# Designing a minibinder against a stress-response A/B barrel protein

The target is a stress-response A/B barrel domain-containing protein.

Target sequence: MMIARWSIEAKFGHKPEVVAEMQRWLREIGSQVGWTPERVRLLNGSIGARESTIQSEVEIADLAELDAVWRKLGSLDAHAAWSRALEPHVVSGTQRWDIFRVIG

Starting binder: SKNGYYSMIFLGNQADIEEAEAQLARVEAAEVSPAARAEQRRNAEDIRYFLRMVRRALREMQQ

In silico complex, binder last:
Amino acid sequence: MMIARWSIEAKFGHKPEVVAEMQRWLREIGSQVGWTPERVRLLNGSIGARESTIQSEVEIADLAELDAVWRKLGSLDAHAAWSRALEPHVVSGTQRWDIFRVIG
Amino acid sequence: SKNGYYSMIFLGNQADIEEAEAQLARVEAAEVSPAARAEQRRNAEDIRYFLRMVRRALREMQQ
Repeated sequence: MMIARWSIEAKFGHKPEVVAEMQRWLREIGSQVGWTPERVRLLNGSIGARESTIQSEVEIADLAELDAVWRKLGSLDAHAAWSRALEPHVVSGTQRWDIFRVIG
Repeated sequence: SKNGYYSMIFLGNQADIEEAEAQLARVEAAEVSPAARAEQRRNAEDIRYFLRMVRRALREMQQ
């Protein structure tokens, strides 16, 4: 088992829009790739992590699951449209993936 | 393509490649005990797999 975490920085004053778009992604797009609201945790920085940081994390079986999700998302016009809607509200170039192994 | 570009906000991108390449170099250069070598190899293999995923995503963006 692994955790795949995507992070991005919201522009100052734009956090409500970023959060709304992330929630919309889960409802409309995540379901198409098996990343439903029950599986995905949305996080915002509080202490230690910057208050501008928004993260999405999901437990995955392995990198092959992430690979399949990325391939599917790359083909979905709705995902591209979502990304375009998100772009004005985030700091360009701050998006990143971090992958963790679950110690169990 | 434009769709590929916008998909990059959530998909892997050039910064993910640069970070993963730096991590791979550190993992491969690290001197580890014999007991830790299997984990070191697994870590390197996972990083290489991730790099293939991101590089594919970037190629598709350019089409």

Every structure and binding change here is computed, not measured.

## Ile9 to Val, Asp16 to Glu, Phe50 to Tyr

Binder Ile9 touches target Trp6, Ser83 and Glu87, Asp16 touches target Trp97, and Phe50 lies against target Trp70, Trp97 and Ile99. What would you anticipate from these substitutions?

Essentially no predicted change, so the starting binder remains the working design. Val9 keeps target Trp6, Glu16 still hydrogen-bonds to the Trp97 backbone, and Tyr50 keeps Trp70 and Ile99. Similar chemistry probably preserves the fit.

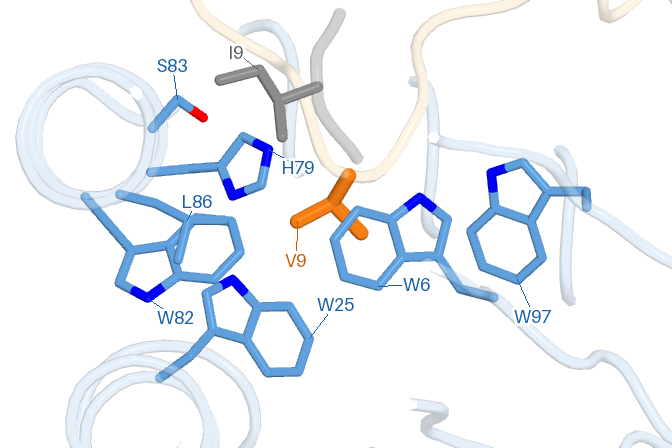
Ile9 to Val near target Trp6 and Trp82, with the old side chain gray, the new one orange and target residues blue. In every panel, a dashed line is a polar contact in that particular model; the description keeps to bonds found in a majority of the models.

## Phe10 to Met, Leu11 to Ala

Binder Phe10 sits in a loop, among target aromatics including Trp6, Trp25, Trp82 and Trp97. Leu11 touches target Trp70 and Leu73. Does this pair strengthen binding?

No, predicted binding stays about the same, and neither is kept. Met10 still reaches target Trp6, Trp25 and Trp82, while Ala11 makes little contact. Flexible, hydrophobic methionine appears able to replace the ring.

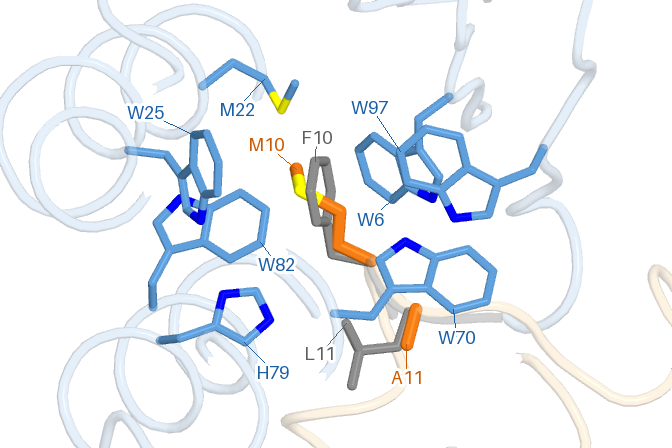
Phe10 to Met and Leu11 to Ala among target Trp6, Trp25, Trp70 and Trp82.

## Phe50 to Val, Met53 to Pro

In the binder's second helix, Phe50 and Met53 share target Trp70, and Met53 also meets target Leu66 and Asp67. Is this variant a stronger or weaker candidate?

Far weaker, the model suggests, and it is discarded. No reliable bound arrangement emerges. Valine covers less surface and proline disrupts helices, so either could be responsible.

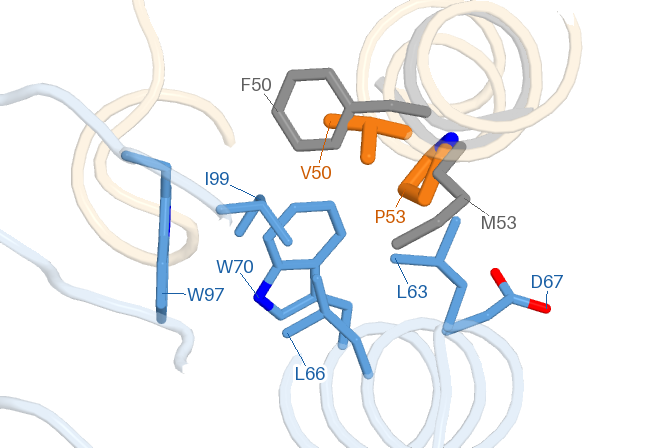
Phe50 to Val and Met53 to Pro beside target Leu66, Trp70 and Ile99.

## Asn43 to Gly, Tyr49 to Phe, Met53 to Gln

Binder Asn43 hydrogen-bonds to target Arg101, Tyr49 does so to target Asp67, and Met53 rests on target Leu66 and Trp70. Is binding predicted to drop?

Yes, sharply, so the working design stands. The binder's placement becomes uncertain. Removing hydrogen-bonding groups, loosening the helix with glycine and putting an amide against hydrophobic residues may all contribute.

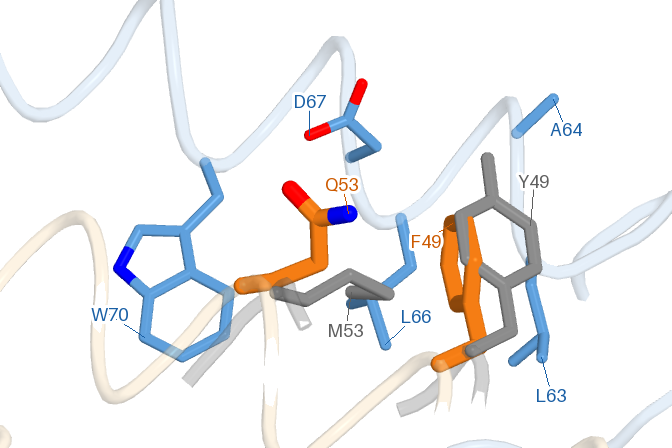
Tyr49 to Phe and Met53 to Gln near target Leu63, Asp67 and Trp70.

## Asp16 to Phe, Phe50 to Glu, Arg56 to Glu

Binder Asp16 and Phe50 both contact target Trp97, while Arg56 forms a salt bridge with target Asp67. Would the binder bind better or worse?

Much worse, by prediction, and all three are dropped. No dependable complex is found. Plausibly, Glu50 brings charge into a hydrophobic patch and Glu56 repels target Asp67.

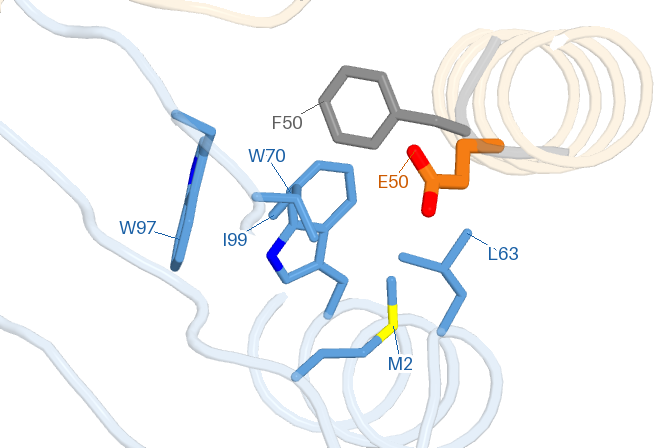
Phe50 to Glu, laid onto the earlier pose, near target Trp70, Trp97 and Ile99.

## Phe10 to Leu, Asp46 to Lys, Met53 to Ser

Binder Phe10 occupies the aromatic pocket, Asp46 pairs with target Arg101, and Met53 covers target Leu66 and Trp70. Will the target be held less tightly?

Yes, far less tightly in the model, so nothing carries forward. Without a trustworthy pose we can only infer that Lys46 repels target Arg101 or that Ser53 is too small and polar. Leu10 cannot be judged separately.

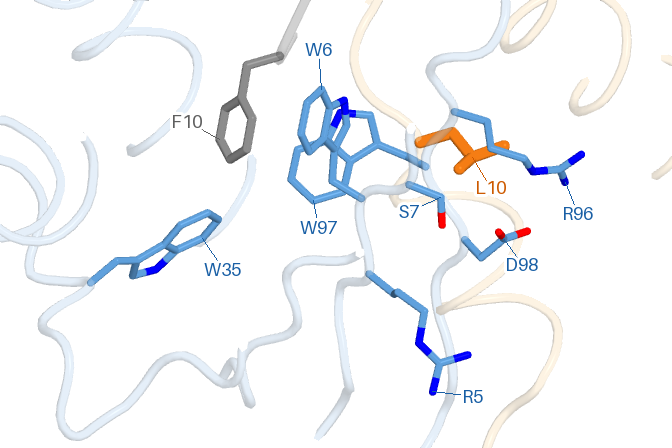
Phe10 to Leu, laid onto the earlier pose, near target Trp6, Trp35 and Trp97.

## Ser7 to Leu, Phe50 to Thr

Binder Ser7 only grazes the target around His79 and Ala80, whereas Phe50 leans on target Trp70, Trp97 and Ile99. What outcome would you expect?

A large predicted decline, and the pair is rejected. The model cannot settle on a binding mode. Small, polar threonine probably replaces the ring poorly, though Leu7 may also matter.

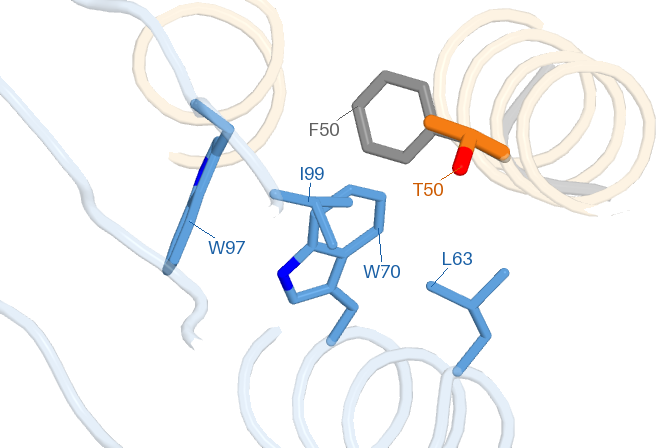
Phe50 to Thr facing target Trp70, Trp97 and Ile99.

## Leu11 to Val, Gly12 to Ala, Phe50 to Ile

Binder Leu11 and Phe50 rest against target Trp70, which Gly12 merely brushes. Do these substitutions strengthen binding?

No, predicted binding gets much weaker, and none is kept. No convincing pose remains. Isoleucine is hydrophobic, so position 50 may need a ring's shape too, although the altered loop could equally be at fault.

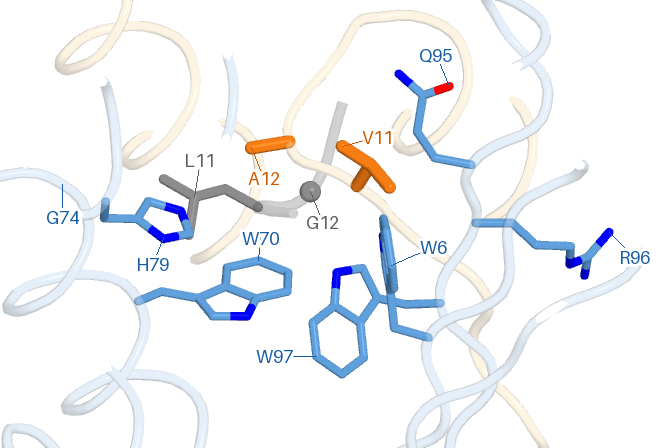
Leu11 to Val and Gly12 to Ala, laid onto the earlier pose, near target Trp70 and Trp97.

## Phe10 to Tyr, Phe50 to Leu

Both binder phenylalanines touch target Trp97, one from the loop and one from the helix. Do these modest changes make a stronger or weaker candidate?

Far weaker, according to the prediction, and the working design stays. The docking is again unreliable. A hydroxyl may be unwelcome in the pocket, or leucine may not replace the ring at position 50.

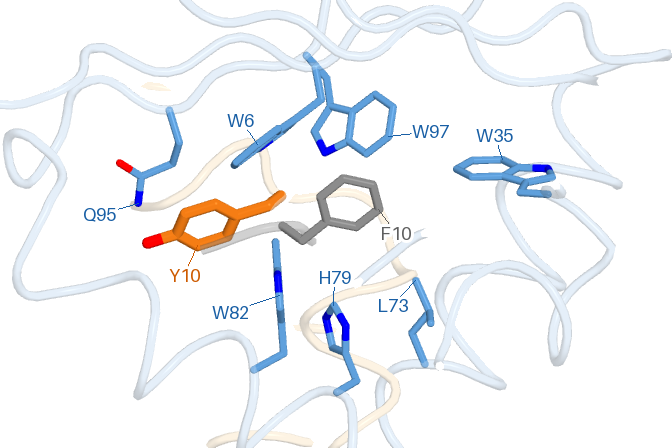
Phe10 to Tyr, laid onto the earlier pose, among target Trp6, Trp35 and Trp82.

## Asn3 to Leu, Tyr6 to Met, Met8 to Leu

Binder Asn3 has no lasting contact, Tyr6 touches target Ser83 and Arg84, and Met8 skims target Gln95. Is binding predicted to drop?

No, it is predicted to stay level, and the variant is set aside. Met6 makes only slight contact and neither leucine engages, suggesting these side chains are peripheral.

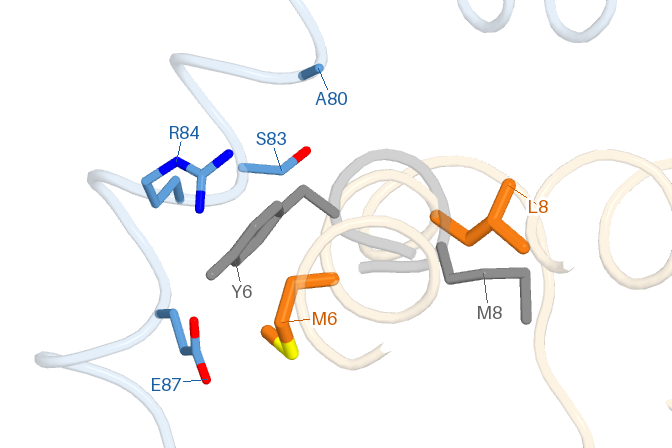
Tyr6 to Met and Met8 to Leu near target Ser83, Arg84 and Glu87.

## Ile9 to Leu, Met53 to Ile

Binder Ile9 makes a backbone hydrogen bond to target Trp6, and Met53 meets target Leu66, Asp67 and Trp70. Would binding be better or worse?

Better, the model predicts, and both substitutions enter the working design. Leu9 hydrogen-bonds through its backbone to target His79 and packs against Ser83, Leu86 and Glu87. Ile53 keeps methionine's partners, while binder Phe50 trades target Trp97 for Leu66. A closer hydrophobic fit is plausible, but neither substitution can take sole credit.

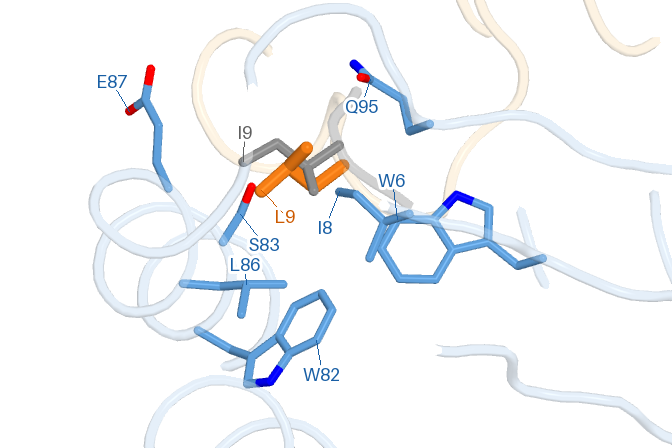
Ile9 to Leu beside target Trp6, Ser83, Leu86 and Glu87.

## Phe10 to His, Gly12 to Ala

Binder Phe10 still nestles among the target's tryptophans, and Gly12 lies just off target Trp70 and Trp97. Will the target be bound less tightly?

Yes, less tightly by prediction, so both are dropped. Ala12 gains contact with target Trp70, but His10 loses nearly all the pocket packing. This pocket seems to value hydrophobicity over a ring.

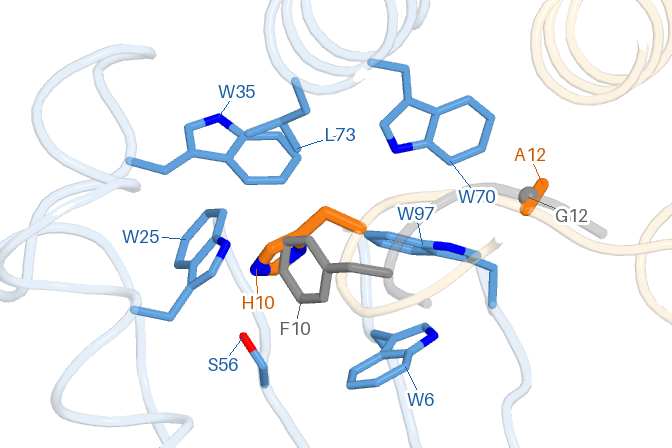
Phe10 to His and Gly12 to Ala near target Trp6, Trp70 and Trp97.

## Tyr6 to Val, Leu9 to Ile, Tyr49 to Phe

Binder Tyr6 and Leu9 make backbone hydrogen bonds to target Ser83 and His79 respectively, and Tyr49 covers target Leu63 and Ala64. What would you anticipate here?

A predicted decline, leaving the working design unchanged. Phe49 keeps its partners, and Val6 and Ile9 both pack on the target, but their backbone bonds vanish. The loop may be seated less well.

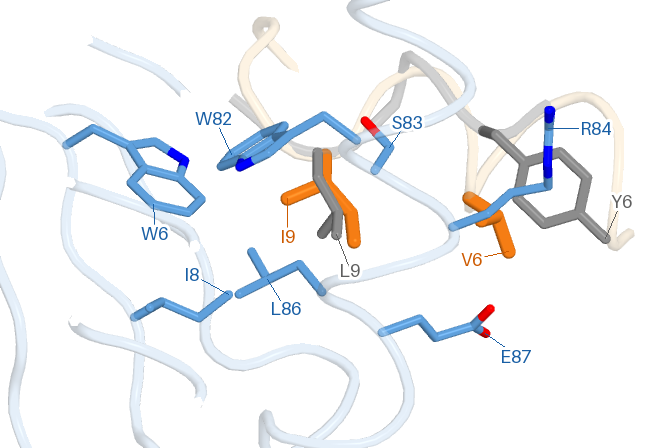
Leu9 to Ile and Tyr6 to Val near target Trp82, Ser83 and Glu87.

## Asn3 to Ser, Leu11 to Phe, Ile53 to Met

Binder Asn3 hardly reaches the target, while Leu11 and Ile53 both touch target Trp70. Does this set strengthen binding?

No, computed binding is about the same, and it is not adopted. Phe11 adds target Gly74 and His79, and Met53 keeps isoleucine's partners. Both sites appear to allow some hydrophobic variety, though opposing effects could cancel.

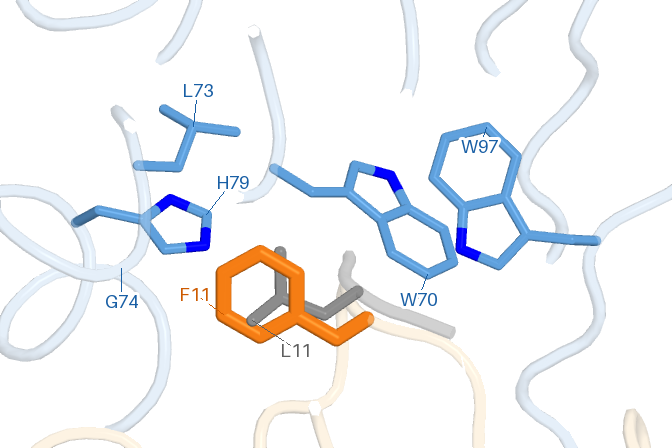
Leu11 to Phe against target Trp70, Leu73, Gly74 and His79.

## Tyr6 to Ile, Arg56 to Tyr

Binder Tyr6 rests on target Arg84. Arg56 pairs with target Asp67 but also lies near the like-charged Arg71. Is this candidate stronger or weaker?

Much weaker, the computation suggests, and it is discarded. Tyr56 hydrogen-bonds to target Arg71 but forfeits the salt bridge. Ile6 disengages, and binder Phe10 loses its backbone bond to target Trp97. Those losses likely outweigh any relief from repulsion.

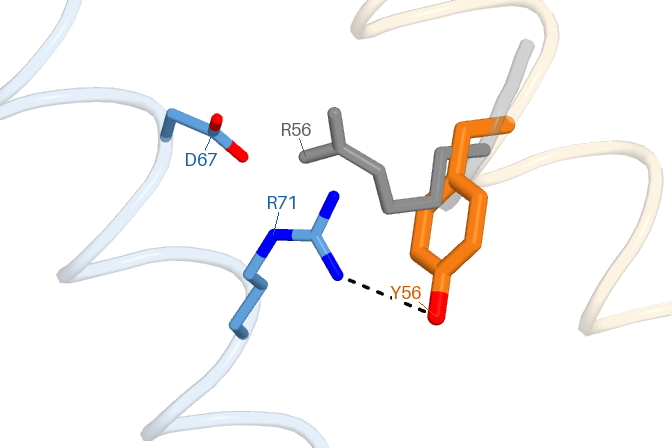
Arg56 to Tyr beside target Asp67 and Arg71.

## Tyr6 to Val, Leu9 to Tyr, Asp46 to Tyr

Binder Tyr6 and Leu9 both meet target Ser83, and Asp46 forms a salt bridge with target Arg101. Is binding predicted to drop?

Yes, it is, so none is retained. Tyr9 extends to target Ile8, Val90 and Gln95, and Tyr46 packs on Met2, Leu63 and Arg101. The added packing may not repay the lost salt bridge and the lost backbone bond at position 6.

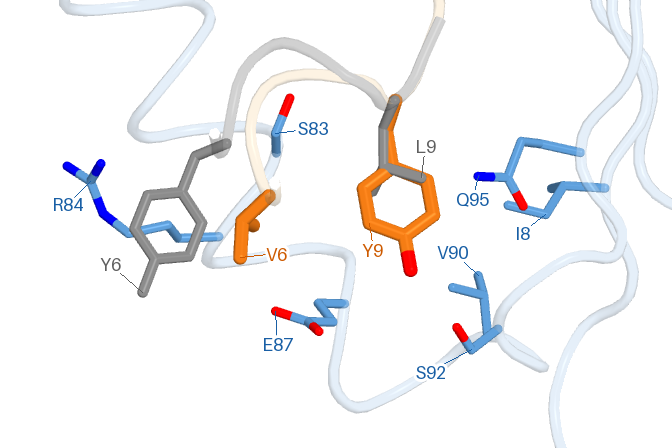
Leu9 to Tyr and Tyr6 to Val near target Ile8, Arg84, Glu87 and Val90.

## Leu9 to Tyr, Asn43 to Glu, Arg56 to Phe

Binder Leu9 touches target Leu86, Asn43 hydrogen-bonds to target Arg101, and Arg56 pairs with target Asp67. Would the binder do better or worse?

Worse, the model indicates, and the working design holds. Tyr9 again spreads widely and Glu43 gains a salt bridge to target Arg101, but Phe56 cannot pair with Asp67. That loss is a plausible cause, as is tyrosine's bulk at position 9.

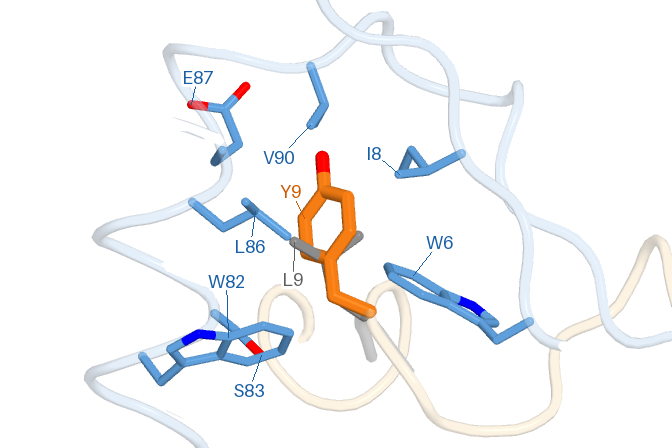
Leu9 to Tyr among target Trp6, Ile8, Leu86 and Val90.

## Phe10 to Met, Glu19 to Arg, Arg55 to Lys

Binder Phe10 fills the tryptophan pocket, Glu19 just reaches target Arg96, and Arg55 has no stable contact. Will the target be held less tightly?

No, more tightly in the prediction, and all three join the working design. Met10 gains target Met22 and adds backbone hydrogen bonds to Trp70 and Gln95. Arg19 packs on target Arg96 despite their like charges, and Lys55 stays unengaged. Methionine may seat the loop better, but its earlier pairing with Ala11 was neutral, so context or the other substitutions may matter.

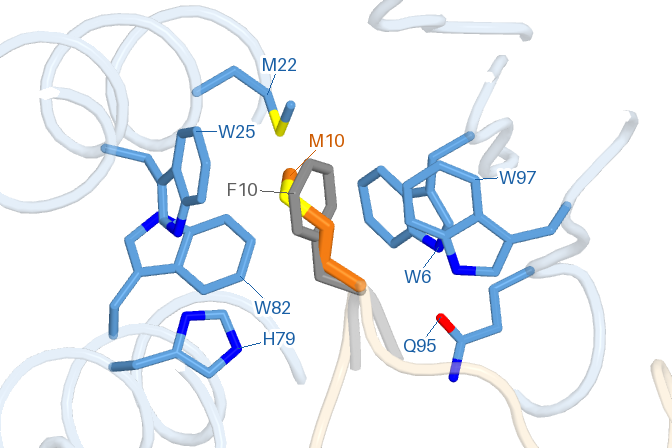
Phe10 to Met among target Trp6, Met22, Trp25, Gln95 and Trp97.

## Tyr6 to Asp, Arg37 to Glu, Val54 to Ala

Binder Tyr6 now only grazes target Ala80, Arg37 makes no persistent contact, and Val54 touches target Trp70. What outcome would you expect?

A predicted improvement, and all three are carried forward. Asp6 sits near the like-charged target Glu87, Glu37 stays clear, and Ala54 keeps Trp70. These contacts do not explain the gain.

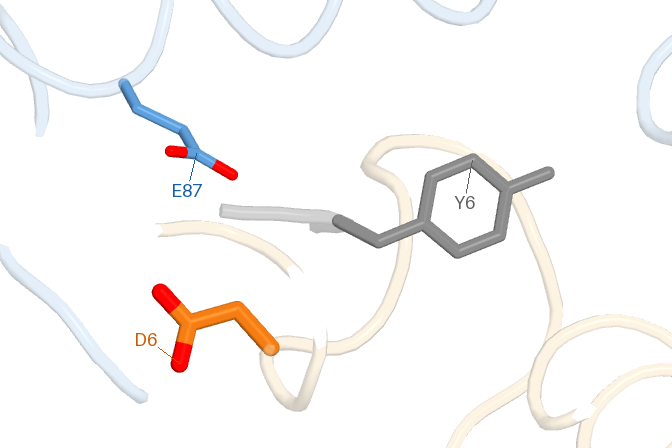
Tyr6 to Asp near target Glu87, with the old binder laid onto the new pose.

## What this target wants from a binder

That last step gives the best design overall, with a confidently modelled interface and predicted binding far better than at the start.

Final binder: SKNGYDSMLMLGNQADIERAEAQLARVEAAEVSPAAEAEQRRNAEDIRYFLRIAKRALREMQQ

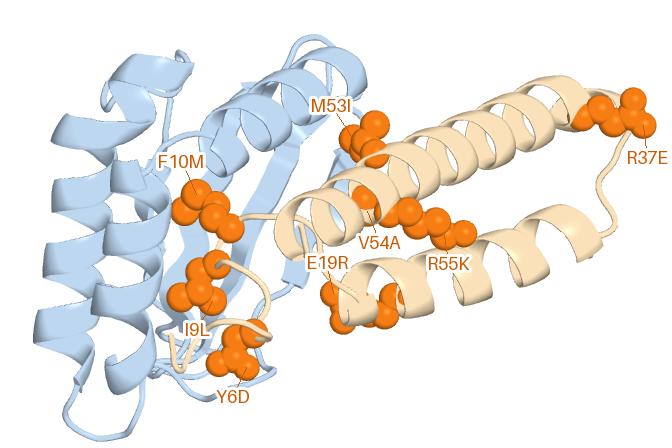
The final complex, target pale blue and binder pale orange, with side chains that differ from the start as orange spheres.

Because substitutions always came in groups, each preference is an inference. In the binder's loop, the predictions favor leucine at position 9, against target Trp6, Trp82 and Leu86, and methionine or phenylalanine at position 10, in the tryptophan-rich pocket. Backbone hydrogen bonds accompany both positions. Position 11 is more forgiving, while both variants replacing Gly12 fare worse.

Along the binder's second helix, they favor an aromatic ring at position 50 and isoleucine or methionine at position 53, covering target Leu66 and Trp70. Around this patch, they favor keeping binder Asp46 opposite target Arg101, Tyr49 over target Leu63 and Ala64, and Arg56 opposite target Asp67.

The predictions disfavor polar side chains at binder positions 10 and 53, non-aromatic ones at position 50, proline within the helix, and trading either salt bridge for extra bulk.